The surface this binder covers is one face of a target helix, together with the loops beside it, where nonpolar patches lie among polar and charged side chains. The target is a DUF3010 family protein from Flavobacteriales, possibly a single domain of it, and the binder is a helical minibinder of 87 residues. Nothing here is measured in a lab: structures and outcomes alike are computed.

Target sequence: MKVLGIEIKGREVRIVALEKKDDKIIDYTGNYKPIELLDDEISDNVILFKNTLFATFDNLSPDEIIVKYRNPKGKGLQAPSPISFKIEGIIQIYNDCKISIISPNTIAAFYKKNNLELKPNYGYNLEALKFAFHHIKTN

Starting binder sequence: MSPASDEEREALARMAEEEMRAMEAEAASLPDRSERARLLRQLAQIHQLIAGDLRSGKFEKLKPLVEENIPPDSTVGQKILAFLARQ

This is the structural model for those sequences.
């Protein structure tokens, strides 16, 4: 089983790739860096972003991609930016594997009872790793 | 796939990675948040992905990835398209 965890942070997509094989969990993300949506008023930038993102998904060849639900009506300093929902929409049209949007409450409940058993290669990948690890442990 | 074809694939993957590194180096010489530096880093990611497709033999989407994102006068782009035409 190969799973991508995705964190959408502002205009960035952060990806962690985990494979479960023979009861072992392997981080196979490699050196893929966060993918940025540039000025989204320029159509070619949106196309370049989509092409980069889909090629990354194709190269990692996951069985499922996990994105955490974010409330589009969220308020306050931690509210997701509007551009991040453009990114979510682009992810959702990827059609070569299952895309799952998972409840924050489900993730939080899992980590109240379980420890993250892996360390991310980079600090900015911690949330994406948590989403992938939760999915691999519960499926 | 023959051993000579495997060697050509790997040579092309290394050429794509050389372009990636050249773009990353140019981006590092610019202001970090400049539009050109951010674009160069994204184009470098495209070349990384091309190298991955060449090494893994995932050719189904490689041709459009090159044609849509790599300049037509790119030496590595032209060589990849010629290689794919022979497959």

The covered helix runs through target L48, N51, T52, A55, T56, D58 and N59, and the main neighboring loop spans target N31 to L38. The binder meets them mostly with its helices 2 and 3. Each step makes one replacement in the incumbent, the best design so far, and is judged against it.

Step 1. What happens when binder helix 2 takes the replacement Q48→N?

Result: Predicted binding is about the same. Binder Q48 hydrogen-bonds to target N31 and rests against target Y32, whereas asparagine, with the same amide on a shorter arm, keeps no lasting contact. These interactions apparently contribute little. The starting design remains the incumbent.

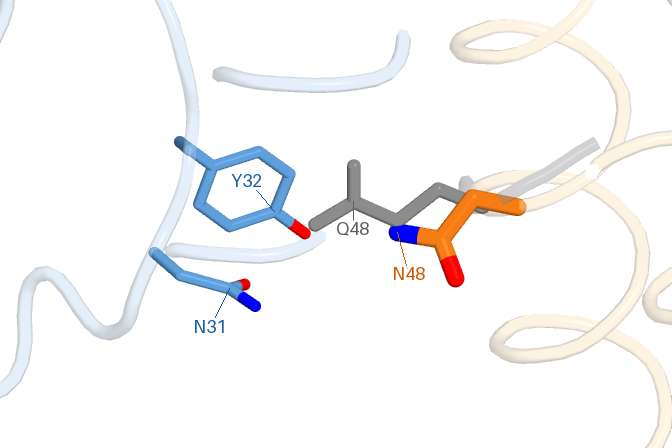
Binder Q48→N near target N31 and Y32, with the old side chain in gray, the new one in orange and target residues in blue. The close-ups each come from a single predicted structure, whose polar contacts are dashed; the discussion ignores those that don't recur across predictions.

Step 2. How does the binder respond to D53→F, also in helix 2?

Result: Computed binding goes up sharply. Binder D53 only grazes target N59, while phenylalanine lies against target A55, D58 and N59. The flat ring probably suits the surface formed by the alanine methyl and the carbon portions of its polar neighbors. Removing a negative charge near target D58 may help too. F53 becomes part of the incumbent.

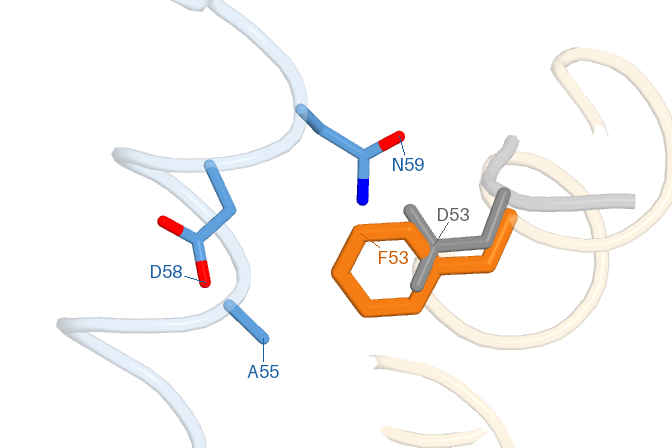
Binder D53→F, shown with target A55, D58 and N59.

Step 3. What is the effect of Q45→M in binder helix 2?

Result: Predicted affinity hardly moves. Binder Q45 hydrogen-bonds to the backbone of target K33 and P34. Methionine has no amide for those bonds and settles against target I35 and T52 instead. Nonpolar contact seems to make up for the polar contact lost, without surpassing it. The incumbent keeps Q45.

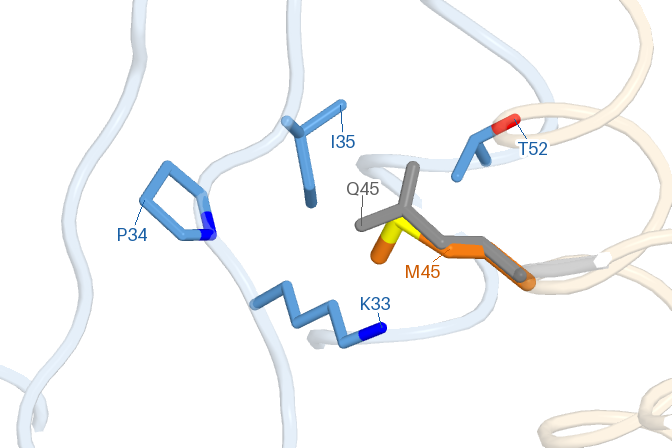
Binder Q45→M, shown with target K33, P34, I35 and T52.

Step 4. What comes of Q42→M, one turn earlier in that helix?

Result: The replacement is computed to be neutral. In the incumbent, binder Q42 hydrogen-bonds to the backbone of target E36 and touches target L38 and L48. Methionine gives up the bond and fits among target I35, E36, L48 and T52. Both side chains are long, flexible and uncharged, which may be what this partly nonpolar site needs. Q42 stays.

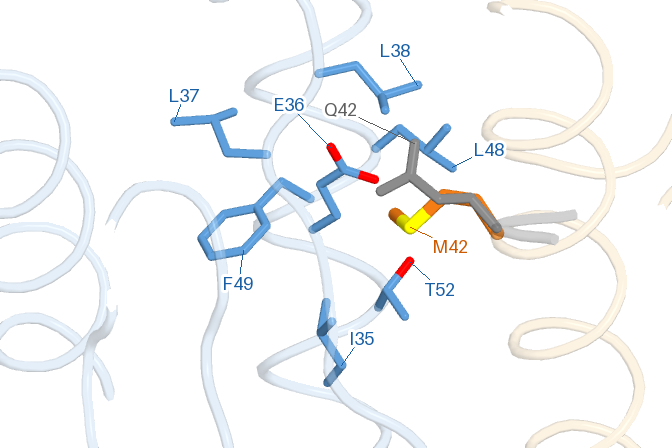
Binder Q42→M amid target I35, E36, L37, L38, L48, F49 and T52.

Step 5. How does L49→Y, in binder helix 2, compare with the incumbent?

Result: It is predicted to weaken binding greatly. Binder L49 nestles among target Y32, T52, A55 and T56. Tyrosine contacts target A55, T56 and N59 and hydrogen-bonds to T56, but leaves Y32 and T52 behind.

Elsewhere, binder Q45 loses its bonds to the backbone of target K33 and P34. A new salt bridge from binder E68 to target K50 does not rescue the design, nor does the parting of like charges on binder R38 and target R11. The ring is probably too bulky for the site and shifts the helix. L49 is retained.

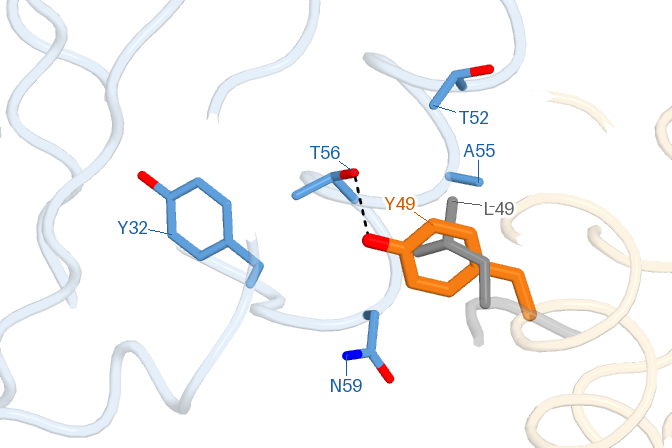
Binder L49→Y, shown with target Y32, T52, A55, T56 and N59.

Step 6. What does N69→K do in binder helix 3?

Result: Predicted binding is much weaker. Binder N69 hydrogen-bonds to target N51, a natural pairing because each amide can both donate and accept. Lysine is longer, charged and able only to donate, and it just brushes target L48 and N51. The lost pairing is a likely cause, and a backbone hydrogen bond gained between binder L49 and target N59 does not compensate. The incumbent keeps N69.

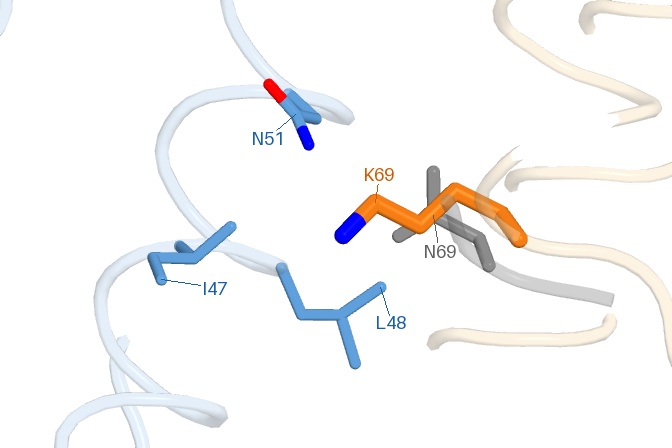
Binder N69→K near target I47, L48 and N51.

Step 7. Where does G77→R, in binder helix 4, leave the design?

Result: Predicted affinity is higher. Neither glycine nor arginine makes a sustained contact with the target, so direct contacts do not explain the gain. A backbone hydrogen bond does appear between binder L49 and target N59. Arginine favors a helix more than glycine does and might steady the binder's fold, though that is conjecture. R77 joins F53 in the incumbent.

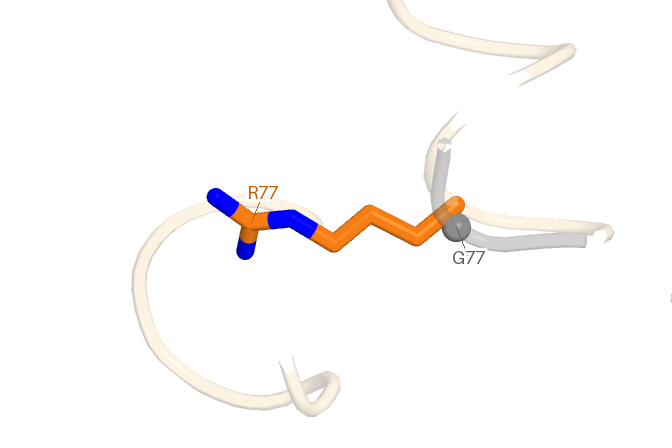
Binder G77→R, with no target residue near enough to be drawn.

Step 8. Back in binder helix 2, what follows from F53→K?

Result: Computed binding goes down steeply. Binder F53 covers target A55, D58 and N59. Lysine still touches A55 and N59, forms a salt bridge with D58 and hydrogen-bonds to N59, while binder Q45 gains contact with target T52.

This looks like good complementarity, but exposed charges already interact well with water, and a flexible chain pays a price for being held still. The new bonds are presumably worth less than the ring's broad contact. F53 stays.

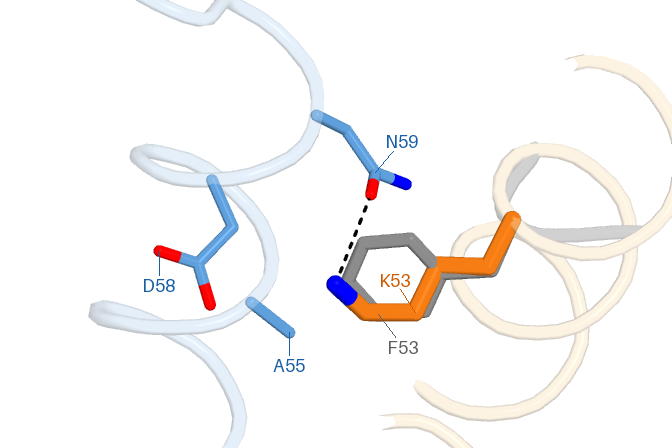
Binder F53→K, shown with target A55, D58 and N59.

Step 9. How does the design fare with L39→A, early in binder helix 2?

Result: The replacement is computed to be strongly unfavorable. Binder L39 only skims target L38 and L48, and alanine keeps no regular contact with the target. Farther away, the hydrogen bond between binder N69 and target N51 disappears. So light a touch hardly explains so large an effect; the leucine may also support the binder's own structure or its seating on the target. L39 is kept.

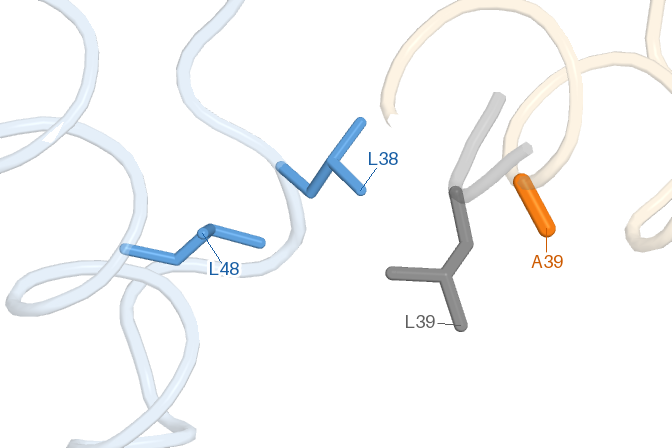
Binder L39→A beside target L38 and L48.

Step 10. What is the outcome of Q42→D in binder helix 2?

Result: Predicted affinity is far lower. In this incumbent, binder Q42 leans on target L48 and hydrogen-bonds to target T52. With aspartate, the complex cannot be modelled reliably, so no new contacts can be described. Since methionine is tolerated, losing the amide is unlikely to be the whole reason. A short, negative side chain probably sits poorly near target leucines and the acidic E36. The incumbent retains Q42.

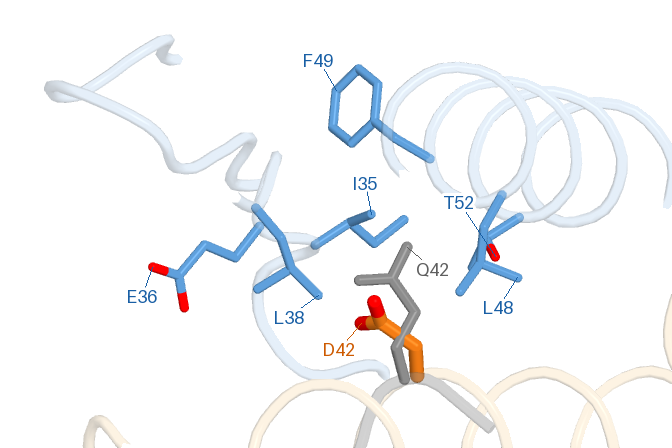
Binder Q42→D amid target I35, E36, L38, L48, F49 and T52.

Step 11. What happens with F53→W in binder helix 2?

Result: It is predicted to weaken binding considerably. Tryptophan keeps phenylalanine's contacts with target A55 and D58 but not the one with N59. Binder L49 also loses its backbone bond to target N59, binder K58 its bond to the backbone of target D58, and binder Q48 its contact with target Y32. Binder N69 moves against target L48 and N51. The larger ring system seems to disturb the surrounding fit, so being aromatic is not enough. F53 remains.

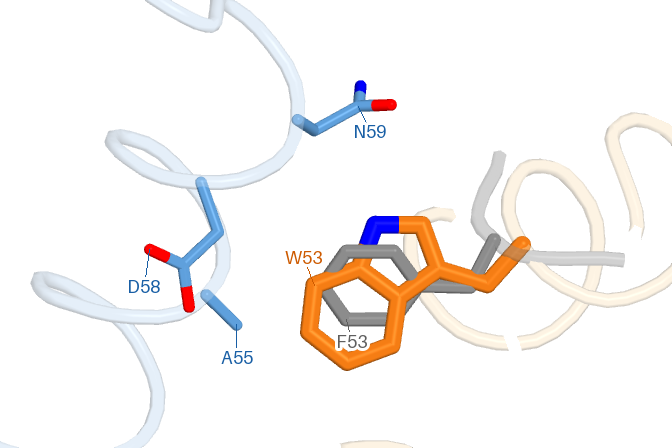
Binder F53→W, shown with target A55, D58 and N59.

Step 12. What does L39→G do in binder helix 2?

Result: Computed binding falls a long way. Glycine gives up leucine's faint contacts with target L38 and L48. Binder Q42 now touches target L38, while binder L49 loses side-chain contact with target N59. Glycine can loosen a helix, but helix-friendly alanine also fares badly here, which points to the missing leucine side chain as the shared cause. L39 stays in the incumbent.

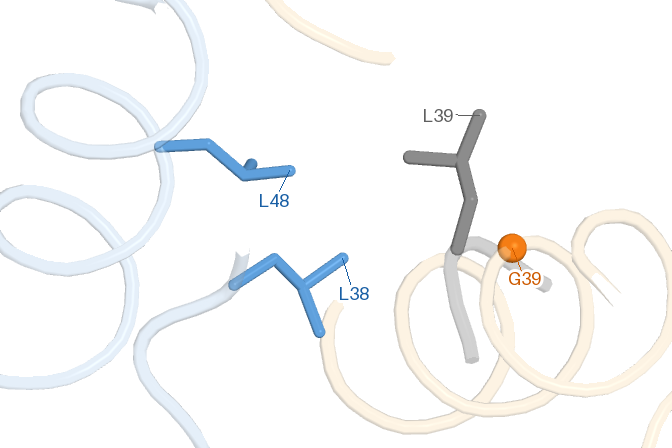
Binder L39→G beside target L38 and L48.

Step 13. With R77 now in the binder, what is the effect of F53→D, which restores the starting residue in helix 2?

Result: Predicted binding is far weaker. The ring's coverage of target A55, D58 and N59 shrinks to a glancing touch on N59, and the backbone bond from binder L49 to target N59 is lost. This mirrors step 2 and suggests that the ring matters with or without R77. The incumbent keeps F53.

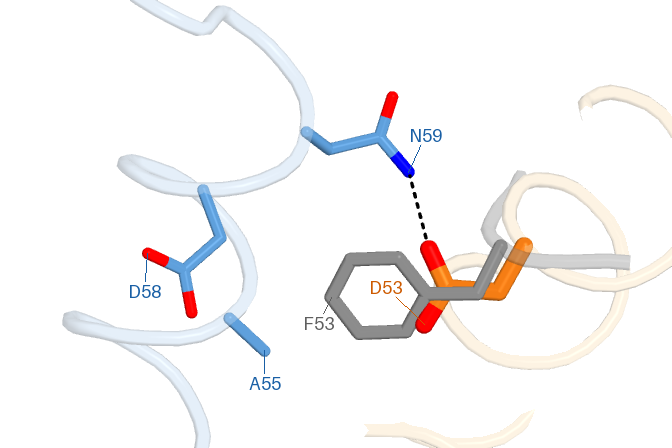
Binder F53→D, shown with target A55, D58 and N59.

Step 14. How does L49→N in binder helix 2 turn out?

Result: It is predicted to strengthen binding greatly. Binder L49 touches target Y32, T52, A55, T56 and N59, with a backbone bond to N59. Asparagine keeps that bond and stays snug against Y32, A55 and T56. It also adds hydrogen bonds to target Y32, T56 and N59 and to the backbone of T52.

Nearby, binder Q45 gains contact with target T52, binder I46 meets target N51, and the backbone of binder F53 bonds to target N59. The site is lined with polar groups that leucine cannot satisfy. Asparagine is close to leucine in size, so it can probably pair with them without the crowding inferred for tyrosine. N49 joins F53 and R77 in the incumbent.

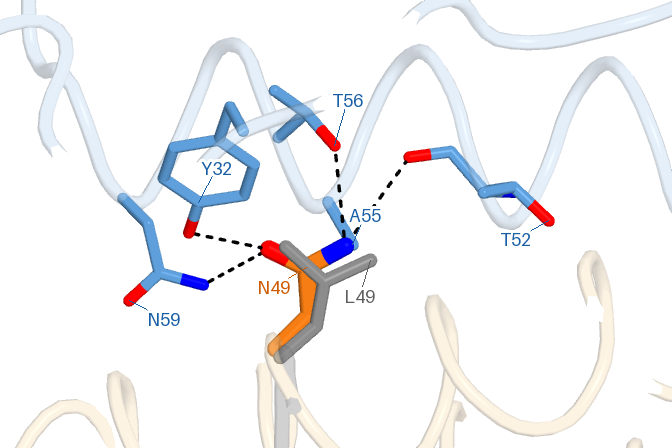
Binder L49→N, shown with target Y32, T52, A55, T56 and N59.

Step 15. What comes of L43→K in binder helix 2?

Result: Predicted affinity is essentially unchanged. Leucine and lysine both make only marginal contact with target L48. Binder Q42 gains a bond to the backbone of target E36, and binder L65 loses contact with target N51. Position 43 seems peripheral enough to accept a charge, although position 39 shows that light contact alone is no guarantee of tolerance. L43 stays.

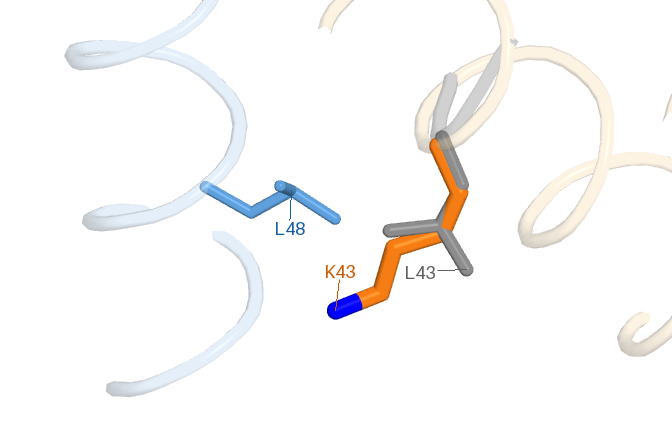
Binder L43→K beside target L48.

Step 16. How does the binder respond to L65→W in helix 3?

Result: Computed binding goes down markedly. Binder L65 rests on target N51 and A55. Tryptophan keeps both contacts and adds a hydrogen bond to the backbone of N51. In helix 2, however, binder Q42 loses its bond to target T52, binder Q45 its contact with T52, and binder I46 its contact with target N51. The bulky ring may pry that helix away from the target. L65 is retained.

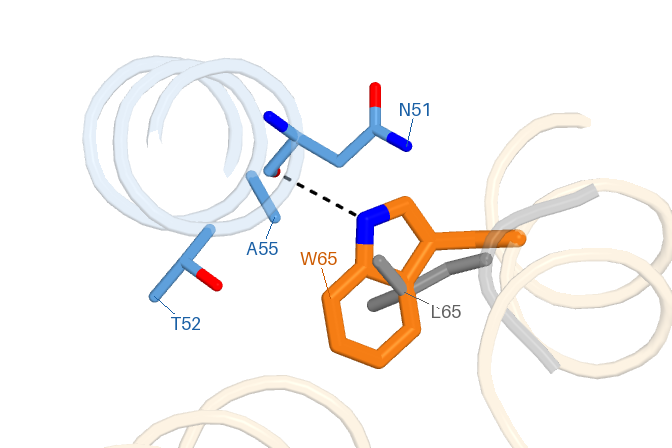
Binder L65→W, shown with target N51, T52 and A55.

Step 17. What is the effect of F53→I in binder helix 2?

Result: The replacement is computed to be highly unfavorable. Isoleucine preserves the backbone bond to target N59 but none of phenylalanine's side-chain contacts with target A55, D58 and N59. Binder K58 loses its bond to the backbone of target D58, while binder N69 gains contact with target L48. Isoleucine is nonpolar, but its short, branched shape apparently cannot span this patch. F53 stays.

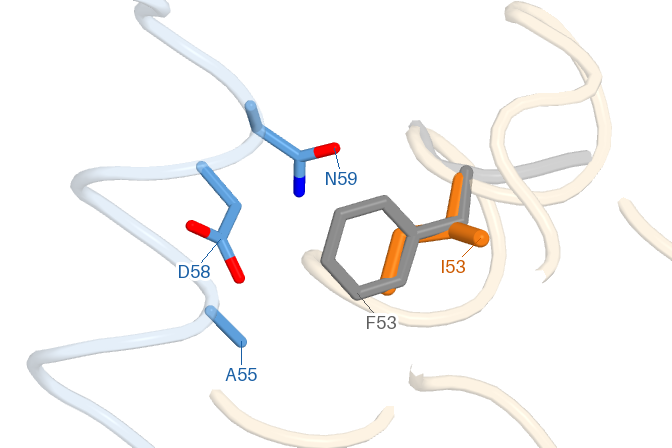
Binder F53→I, shown with target A55, D58 and N59.

The best design overall is the incumbent from step 14, carrying L49→N, D53→F and G77→R. Its predicted binding is far stronger than that of the start, and its interface is modelled with confidence.

Final binder sequence: MSPASDEEREALARMAEEEMRAMEAEAASLPDRSERARLLRQLAQIHQNIAGFLRSGKFEKLKPLVEENIPPDSTVRQKILAFLARQ

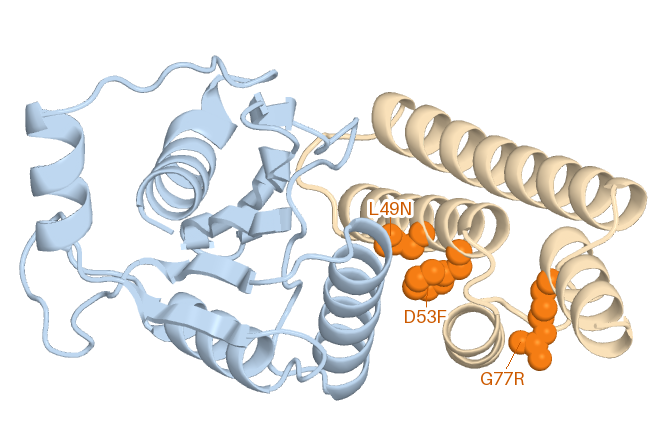
The whole final complex, with the target in pale blue, the binder in pale orange and the side chains that differ from the start as orange spheres.

Against this target, the predictions favor an interface built around binder positions 49 and 53. Position 49 does best with a compact amide that can bond to target Y32, T52, T56 and N59. Position 53 does best with phenylalanine spread over target A55, D58 and N59, ahead of charged, branched or larger alternatives.

Around that center, they favor a long, uncharged side chain at binder position 42, leucine at 39 and 65, and asparagine at 69 to pair with target N51. Arginine is preferred to glycine at 77, apparently for an indirect reason. Binder positions 43, 45 and 48 each tolerate the one alternative tried. The salt bridges from binder E24, R38 and K61 to target K33, E36, and D58 and D96, respectively, are present in the final model, but their worth is untested.

The predictions argue against large rings at binder positions 49 and 65, aspartate at 42, lysine at 69 and trimming the side chain at 39. They reward an added hydrogen bond or salt bridge only where the new side chain also appears to fit the surface.